The target is a DUF1330 domain-containing protein from Alphaproteobacteria, possibly one domain of a longer chain, and the starting design is a 92-residue helical minibinder. Every structure and binding effect described here is computed, not measured.

Target sequence: MAAYVIVDSHIKNLEGMQEYIDKVGATLQPHGGQPIIAGTNIEIVEGDWNPNRVVVVQFPSMDAAKAWYNSPAYQEILPIRTANTDDKVILVEGL

Starting design: SLSFRQRMMAIARAGPEEALRLARRYRDEARREAGRSPEGRLIYRQVRLVARNLERLLERGLSDEEFREKMLEILYEAQDAYAFFRAAQAQQ

Computed backbone of the complex, before any changes:
């Protein structure tokens, strides 16, 4: 079953994110991570929530997504994202 | 001339009307280079999307703070797409 990392992106400092932007793609590829949604054109249909930019990265499995998140390569750059954003991140198993 | 990153950051520092003007200028410049390489085609696509999304954003009548928040995400998306392309090329 595929798995999905879903991000509600709330960037605070784009300049501070440059190294993360440059490196994150290379961290995804060994684990089969594939961005399939990235968009700021969001319509709130129902509910009291306020997503800003939604990113969905598809992985071949829950284990692959967790291996990516916990990988040394990703863990090295993760602090850059947490320092420069108020992102909300979840991992969801697909059907 | 400015790199793709420098262009995105120049837009990021601009007020709303100037940001759109810069994006349109960079789009027109990138169009002239689009036929020369896959990278040029990607850059043109990304700057065209930035300009289009900034046009839509201005039409929404957002506060300056809300406009800036959305603009930064538009620019982040464009830089992500470019960085992902470069990472894919480096693996060949």
């Amino acid at each position: 079953m595929a798995a999905y990392v879903i991000v509600d992106s709330h960037i605070k400092n784009l300049e501070g994110m440059q190294e993360y932007i440059d490196k994150v793609g290379a961290t995804l590829q060994p684990h089969g991570g594939q961005p399939i949604i990235a968009g700021t054109n969001i319509e709130i249909v129902e509910g009291d929530w306020n997503p800003n930019r939604v990113v969905v990265v598809q992985f071949p499995s829950m284990d692959a997504a967790k291996a990516w998140y916990n990988s040394p390569a990703y863990q090295e750059i993760l602090p850059i994202r947490t320092a420069n954003t108020d992102d909300k991140v979840i991992l969801v198993e697909g059907l | 001339s400015l790199s793709f990153r420098q262009r995105m950051m120049a837009i990021a520092r601009a007020g709303p009307e100037e940001a759109l003007r810069l994006a349109r200028r960079y789009r027109d410049e990138a169009r002239r280079e689009a036929g020369r390489s896959p990278e040029g085609r990607l850059i043109y696509r990304q700057v065209r999307l930035v300009a289009r999304n900034l046009e839509r954003l201005l039409e929404r009548g957002l506060s300056d703070e809300e406009f800036r928040e959305k603009m930064l995400e538009i620019l982040y998306e464009a830089q992500d797409a470019y960085a992902f392309f470069r990472a894919a090329q480096a693996q060949q």

The binder lays its fourth helix across the target. On one side it meets a target helix bearing L14, M17, Q18 and I21. On the other it meets the target's strand residues S9, A38 and R53 and loop residues H10, I11, T40 and N52. The binder's first helix also reaches the target, around L14, E15, Q18 and D22. Substitutions always name binder residues, and each step is made on the running best and compared with it.

## Step 1: E73R

What does reversing the charge at position 73 do? E73, on the fourth helix, forms a salt bridge with target R53 and hydrogen bonds to target S9, N52 and the backbone of H10 and I11.

Prediction: The substitution strongly destabilizes the complex, and the model cannot place the binder reliably. Arginine probably repels target R53, and it cannot accept hydrogen bonds as glutamate does.

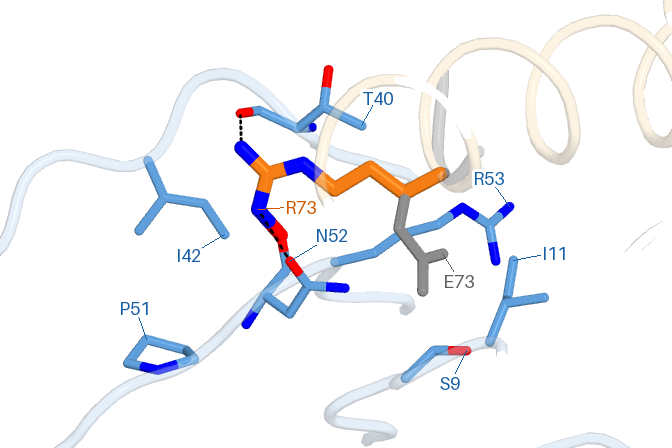
E73R near target S9, N52 and R53, with the old side chain in gray, the new one in orange and target residues in blue. Throughout, dashed lines are the polar contacts of just the one model drawn; the discussion ignores those that don't recur across predictions.

## Step 2: E69L+E73F+A87Q

How do two hydrophobic residues and an amide fare on the fourth helix? E73 holds its polar network, while E69 only grazes target N52 and A87 grazes target Q29.

Prediction: A large predicted loss. F73 packs into the same site without hydrogen bonds or a salt bridge, L69 brushes target H10 and I11, and Q87 bonds to the backbone of target A26. The lost polar network is a likely cause, though the three changes cannot be separated.

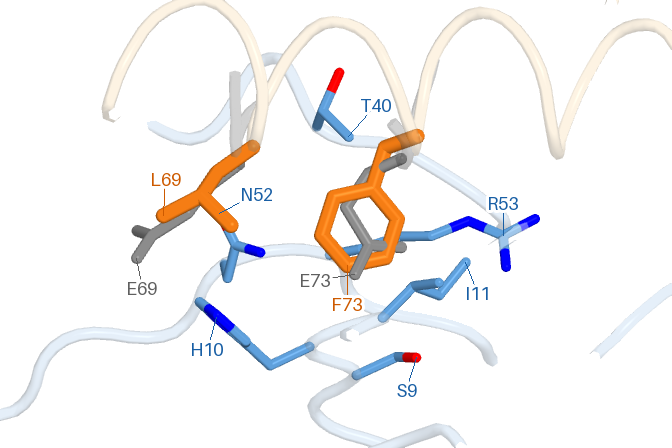
E73F and E69L beside target H10, I11, N52 and R53.

## Step 3: K70E

What happens when lysine becomes glutamate a turn before E73? K70 hydrogen bonds to both the side chain and backbone of target N52.

Prediction: Predicted binding is much weaker. E70 hardly reaches target N52. The loop seems to suit a long hydrogen bond donor, and glutamate is a shorter acceptor.

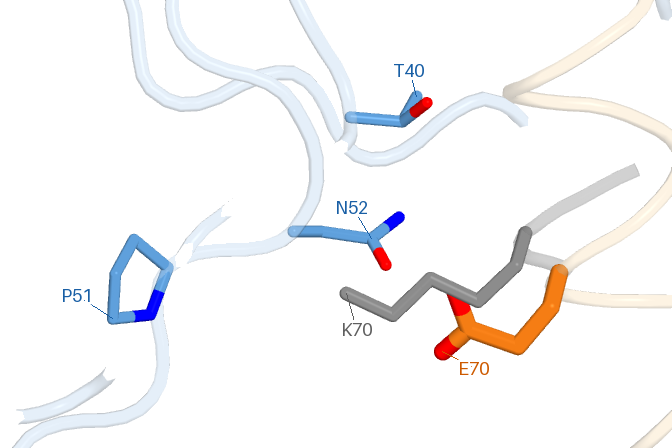
K70E near target T40, P51 and N52.

## Step 4: K70T+L72K+Q91L

What if the lysine moves two places along and the helix's end gains a leucine? K70 bonds to target N52, L72 rests against target L14, and Q91 skims target Q29.

Prediction: Predicted affinity falls sharply. T70 contacts target T40, K72 reaches target I11 and the backbone of K12, and L91 meets target Q29. These contacts may be poor compensation for the bonds to N52 and the packing on L14.

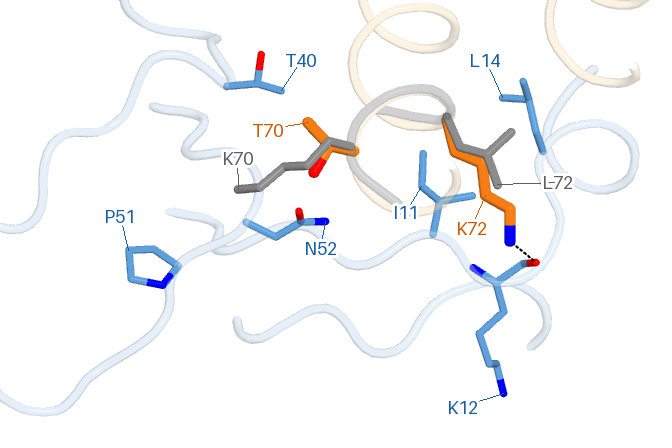
K70T and L72K among target I11, K12, L14, T40 and N52.

## Step 5: E77I

How does isoleucine compare with glutamate at position 77? E77, on the fourth helix, lies against target A38 and R53 without forming a salt bridge.

Prediction: This is predicted to stabilize the complex, and E77I joins the running best. I77 packs against target R53, although the binder loses I74's contact with target T40 and Q79's bond to target Q18. The gain may come from removing a charge that was partly buried without a good partner.

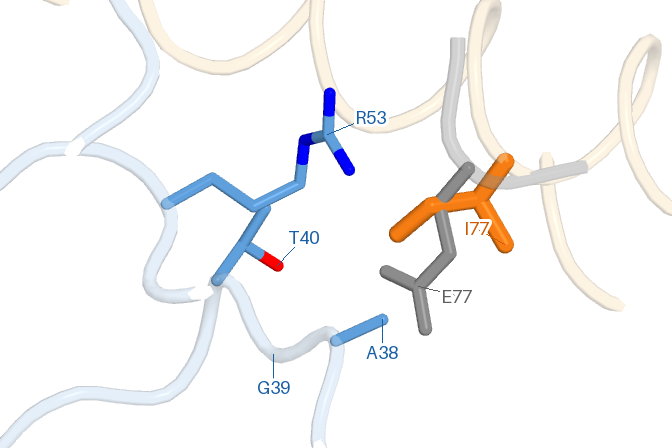
E77I beside target A38, T40 and R53.

## Step 6: K70H+Y76W+A83Y

What do three new rings do to the fourth helix? K70 now bonds to the backbone of target T40 and N52. Y76 nestles among target I11, L14, I21 and R53, and A83 touches target I21.

Prediction: The binder is far less likely to bind, by the model, and has no dependable position. Extra bulk at 76 and 83 could crowd the target helix, and histidine may not reach the loops as lysine does.

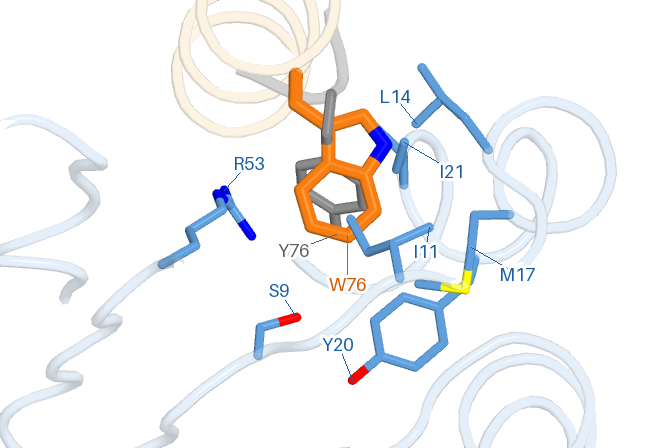
Y76W among target I11, L14, I21 and R53.

## Step 7: M9L+K70L+Q79T

How do branched side chains serve in place of long, flexible ones? M9, on the first helix, packs against target L14 and E15. K70 bonds to the target's loops, and Q79 leans on target I21.

Prediction: The trio is predicted to destabilize the complex severely, leaving no trustworthy structure. Leucine cannot make K70's side-chain hydrogen bonds, which is one plausible cause.

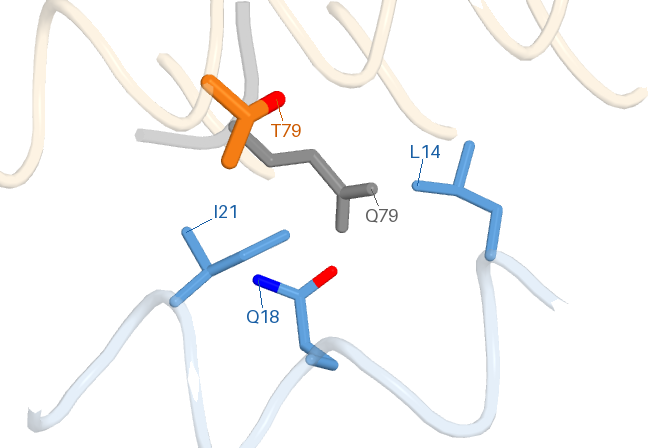
Q79T near target L14, Q18 and I21.

## Step 8: A12I+E69A+Y76H

What follows from enlarging one residue and shrinking two? A12, on the first helix, just reaches target L14, and E69 grazes target N52. Y76 sits among target I11, L14, I21 and R53.

Prediction: A steep predicted loss. I12 packs on target L14, but binder L75 no longer does, and A69 remains marginal. H76 keeps its hydrophobic neighbors and bonds to target R53, yet its smaller, more polar ring may fill the site less well.

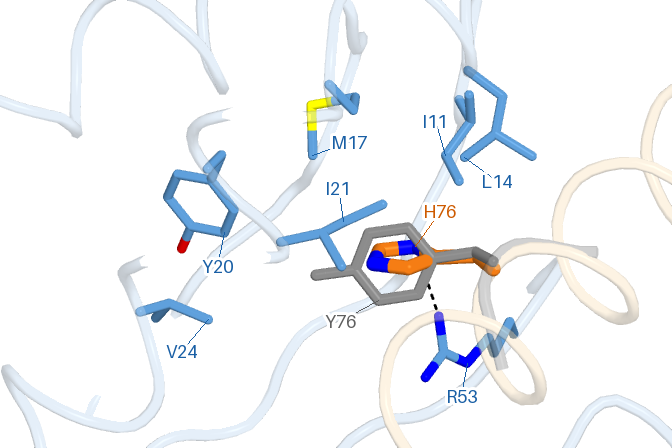
Y76H among target I11, L14, I21 and R53.

## Step 9: R5A+M9L+E73H

How does histidine at 73 fare alongside two first-helix changes? R5 now rests on target Q18, M9 touches target L14 and E15, and E73 pairs with target R53.

Prediction: Predicted affinity falls a long way. A5 scarcely meets target Q18, while L9 keeps methionine's partners. H73 bonds to target N52 and the backbone of S9 and I11, but the salt bridge is gone, which may be the main cost.

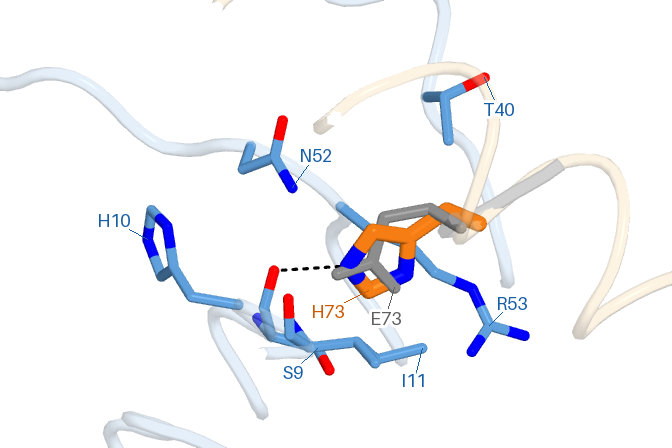
E73H beside target S9, I11, N52 and R53.

## Step 10: E73N

What does a small, neutral amide do at 73? The glutamate bonds to target S9, N52 and the I11 backbone, besides pairing with R53.

Prediction: Predicted binding is far weaker. N73 touches target I11 and hydrogen bonds to R53, but loses the other bonds and the salt bridge. With only one residue changed, this suggests that glutamate's reach, its charge or both matter.

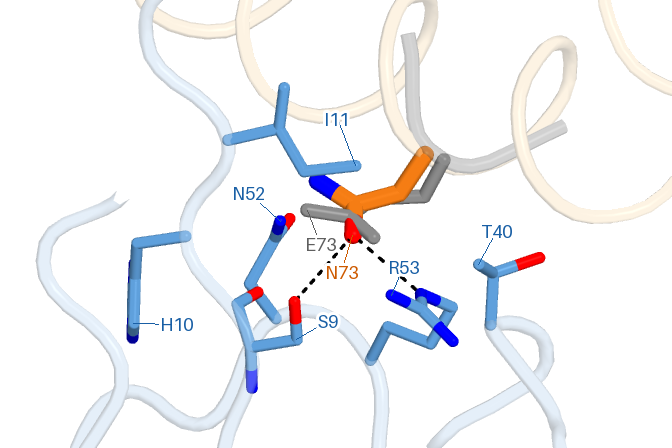
E73N beside target S9, I11, N52 and R53.

## Step 11: R5K+Y76F+A83D

What comes of two conservative swaps and a new acid? R5 touches target Q18, Y76 sits between the target's helix and R53, and A83 contacts target I21.

Prediction: By the model, the design is much less likely to bind, and its placement is uncertain. Aspartate against hydrophobic I21 looks unfavorable, but the missing tyrosine hydroxyl or the change at 5 could also contribute.

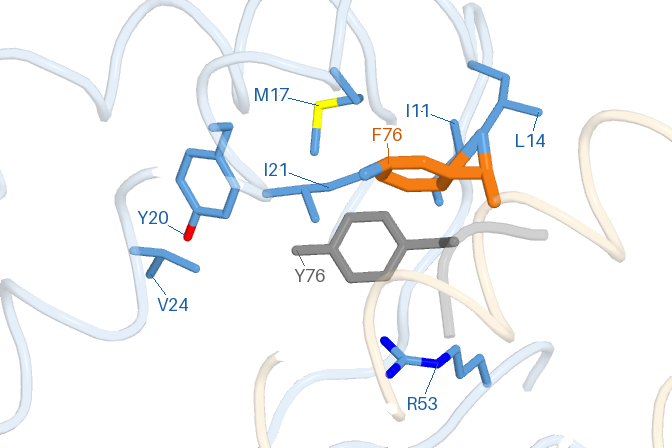
Y76F among target I11, L14, I21 and R53.

## Step 12: R5Q

What does glutamine alone do at position 5? In the running best, R5 packs on target Q18, without the salt bridge to target D22 that it had at the start.

Prediction: A large predicted loss, with no reliable arrangement of the two proteins. The arginine's modest contact does not explain so big an effect.

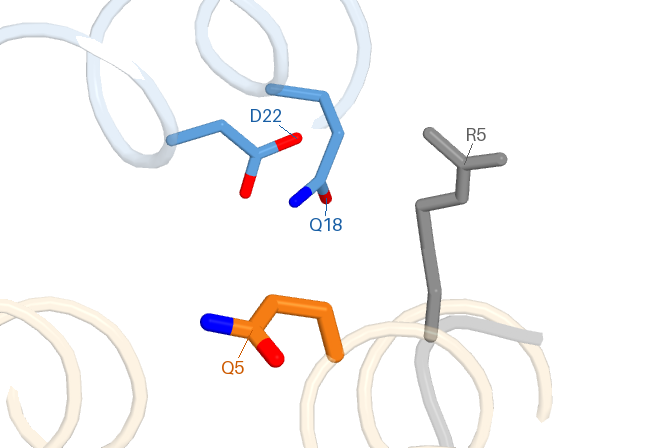
R5Q near target Q18 and D22.

## Step 13: Q91N

What does shortening a side chain near the binder's C-terminus do? Q91 has no lasting contact with the target.

Prediction: Predicted affinity is essentially unchanged, and the running best keeps Q91. N91 also stays clear of the target, which probably explains the indifference.

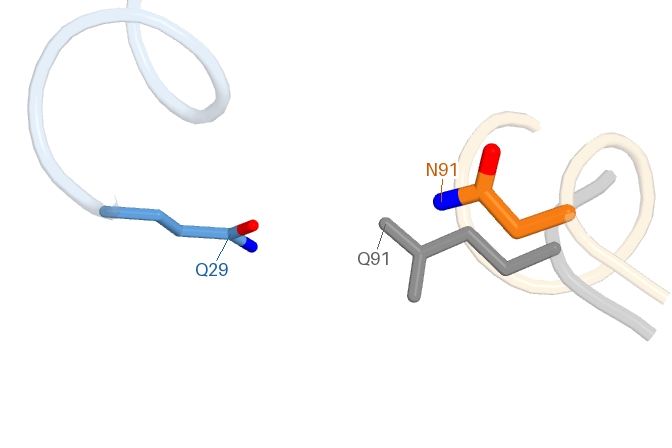
Q91N near target Q29.

## Step 14: R5A+I77N+Q79M

What if 77 turns polar, 79 turns hydrophobic and 5 is trimmed? R5 touches target Q18, I77 touches target R53, and Q79 touches target I21.

Prediction: Predicted binding is stronger, and all three substitutions enter the running best. N77 hydrogen bonds to target R53 and the backbone of A38, while M79 spans target L14 and I21. A5 only brushes target Q18, so arginine is dispensable in this combination. A neutral amide at the strands and a greasy chain at the helix both make chemical sense, but neither can take sole credit.

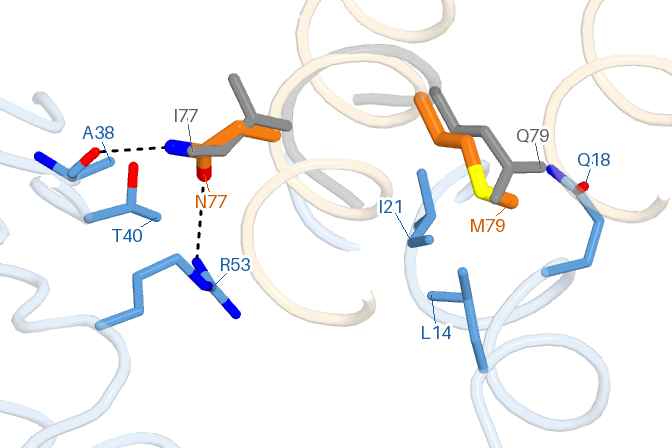
I77N and Q79M with target L14, I21, A38 and R53.

## Step 15: N53A+E73N+A87L

How does asparagine at 73 fare with two outlying changes? Binder N53, on the third helix, grazes target T40, and A87 has no steady partner. E73 bonds to target S9, R53 and the backbone of H10 and I11.

Prediction: There is no clear predicted gain or loss, so the running best stands. A53 loses touch with the target, N73 keeps a bond to target S9, and L87 packs on target G25, A26 and Q29. Binder D80 forms a salt bridge with target R53, perhaps making up for the one lost at 73.

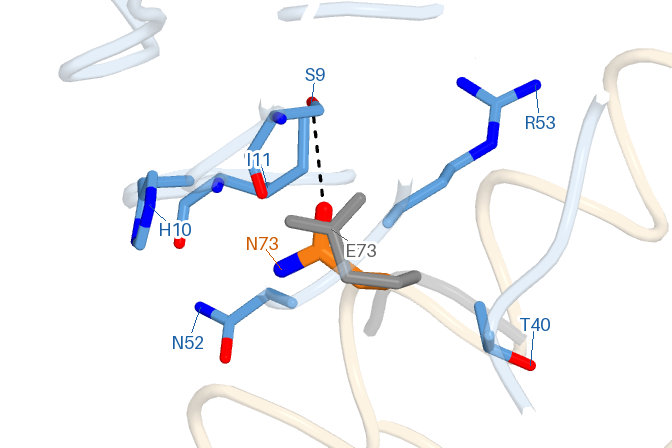
E73N beside target S9, I11, N52 and R53.

## Step 16: E73N

What does E73N do alone in the current running best? The glutamate again starts out paired with target R53 and bonded to S9 and the neighboring loop.

Prediction: Predicted affinity falls, though less steeply than in step 10. N73 touches target I11, N52 and R53 without hydrogen bonding. Its companions in step 15 therefore seem to have offset a cost.

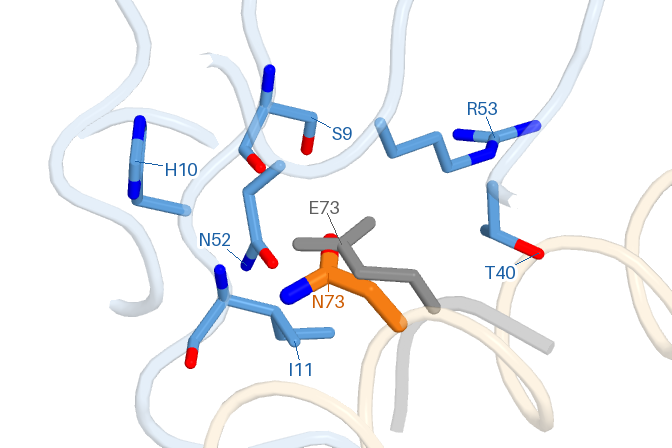
E73N near target S9, I11, N52 and R53.

## Step 17: A87L

What does the leucine at 87 do by itself? A87, toward the end of the fourth helix, makes no consistent target contact.

Prediction: Predicted binding stays about level, and the substitution is not kept. L87 again packs on target G25, A26 and Q29, so added contact at this edge brings no evident benefit on its own.

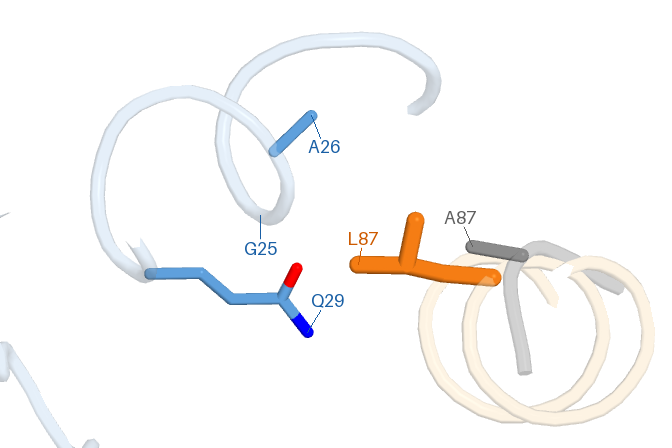
A87L beside target G25, A26 and Q29.

## The overall best

The best design comes from step 14 and differs from the start by R5A+E77N+Q79M. Its predicted binding is much stronger than the starting design's, and the model is confident in its interface.

Final design: SLSFAQRMMAIARAGPEEALRLARRYRDEARREAGRSPEGRLIYRQVRLVARNLERLLERGLSDEEFREKMLEILYNAMDAYAFFRAAQAQQ

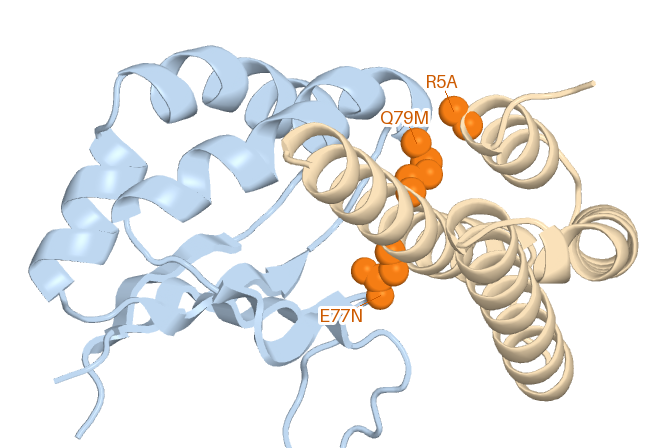
The final complex, with the target in pale blue, the binder in pale orange and side chains that differ from the start as orange spheres.

## What this target wants

The predictions favor a fourth helix that offers polar groups to the target's strands and loops. Glutamate at 73 pairs with target R53 and bonds around S9, while lysine at 70 donates a hydrogen bond to target N52. Position 77 does better uncharged, with asparagine in the best design bonding to target A38 and R53.

Facing target I11, L14 and I21, the favored surface is hydrophobic: binder Y76 at the center, surrounded by M9, L72, L75, M79 and A83. The evidence here is less direct, since these positions changed only in combinations, or not at all.

The predictions argue against reversing the charge at 70 or 73, shortening E73 to asparagine by itself, and placing glutamine at 5. Every combination that replaced K70, Y76 or A83 also fared badly. The single substitutions tried at 87 and 91 made little predicted difference.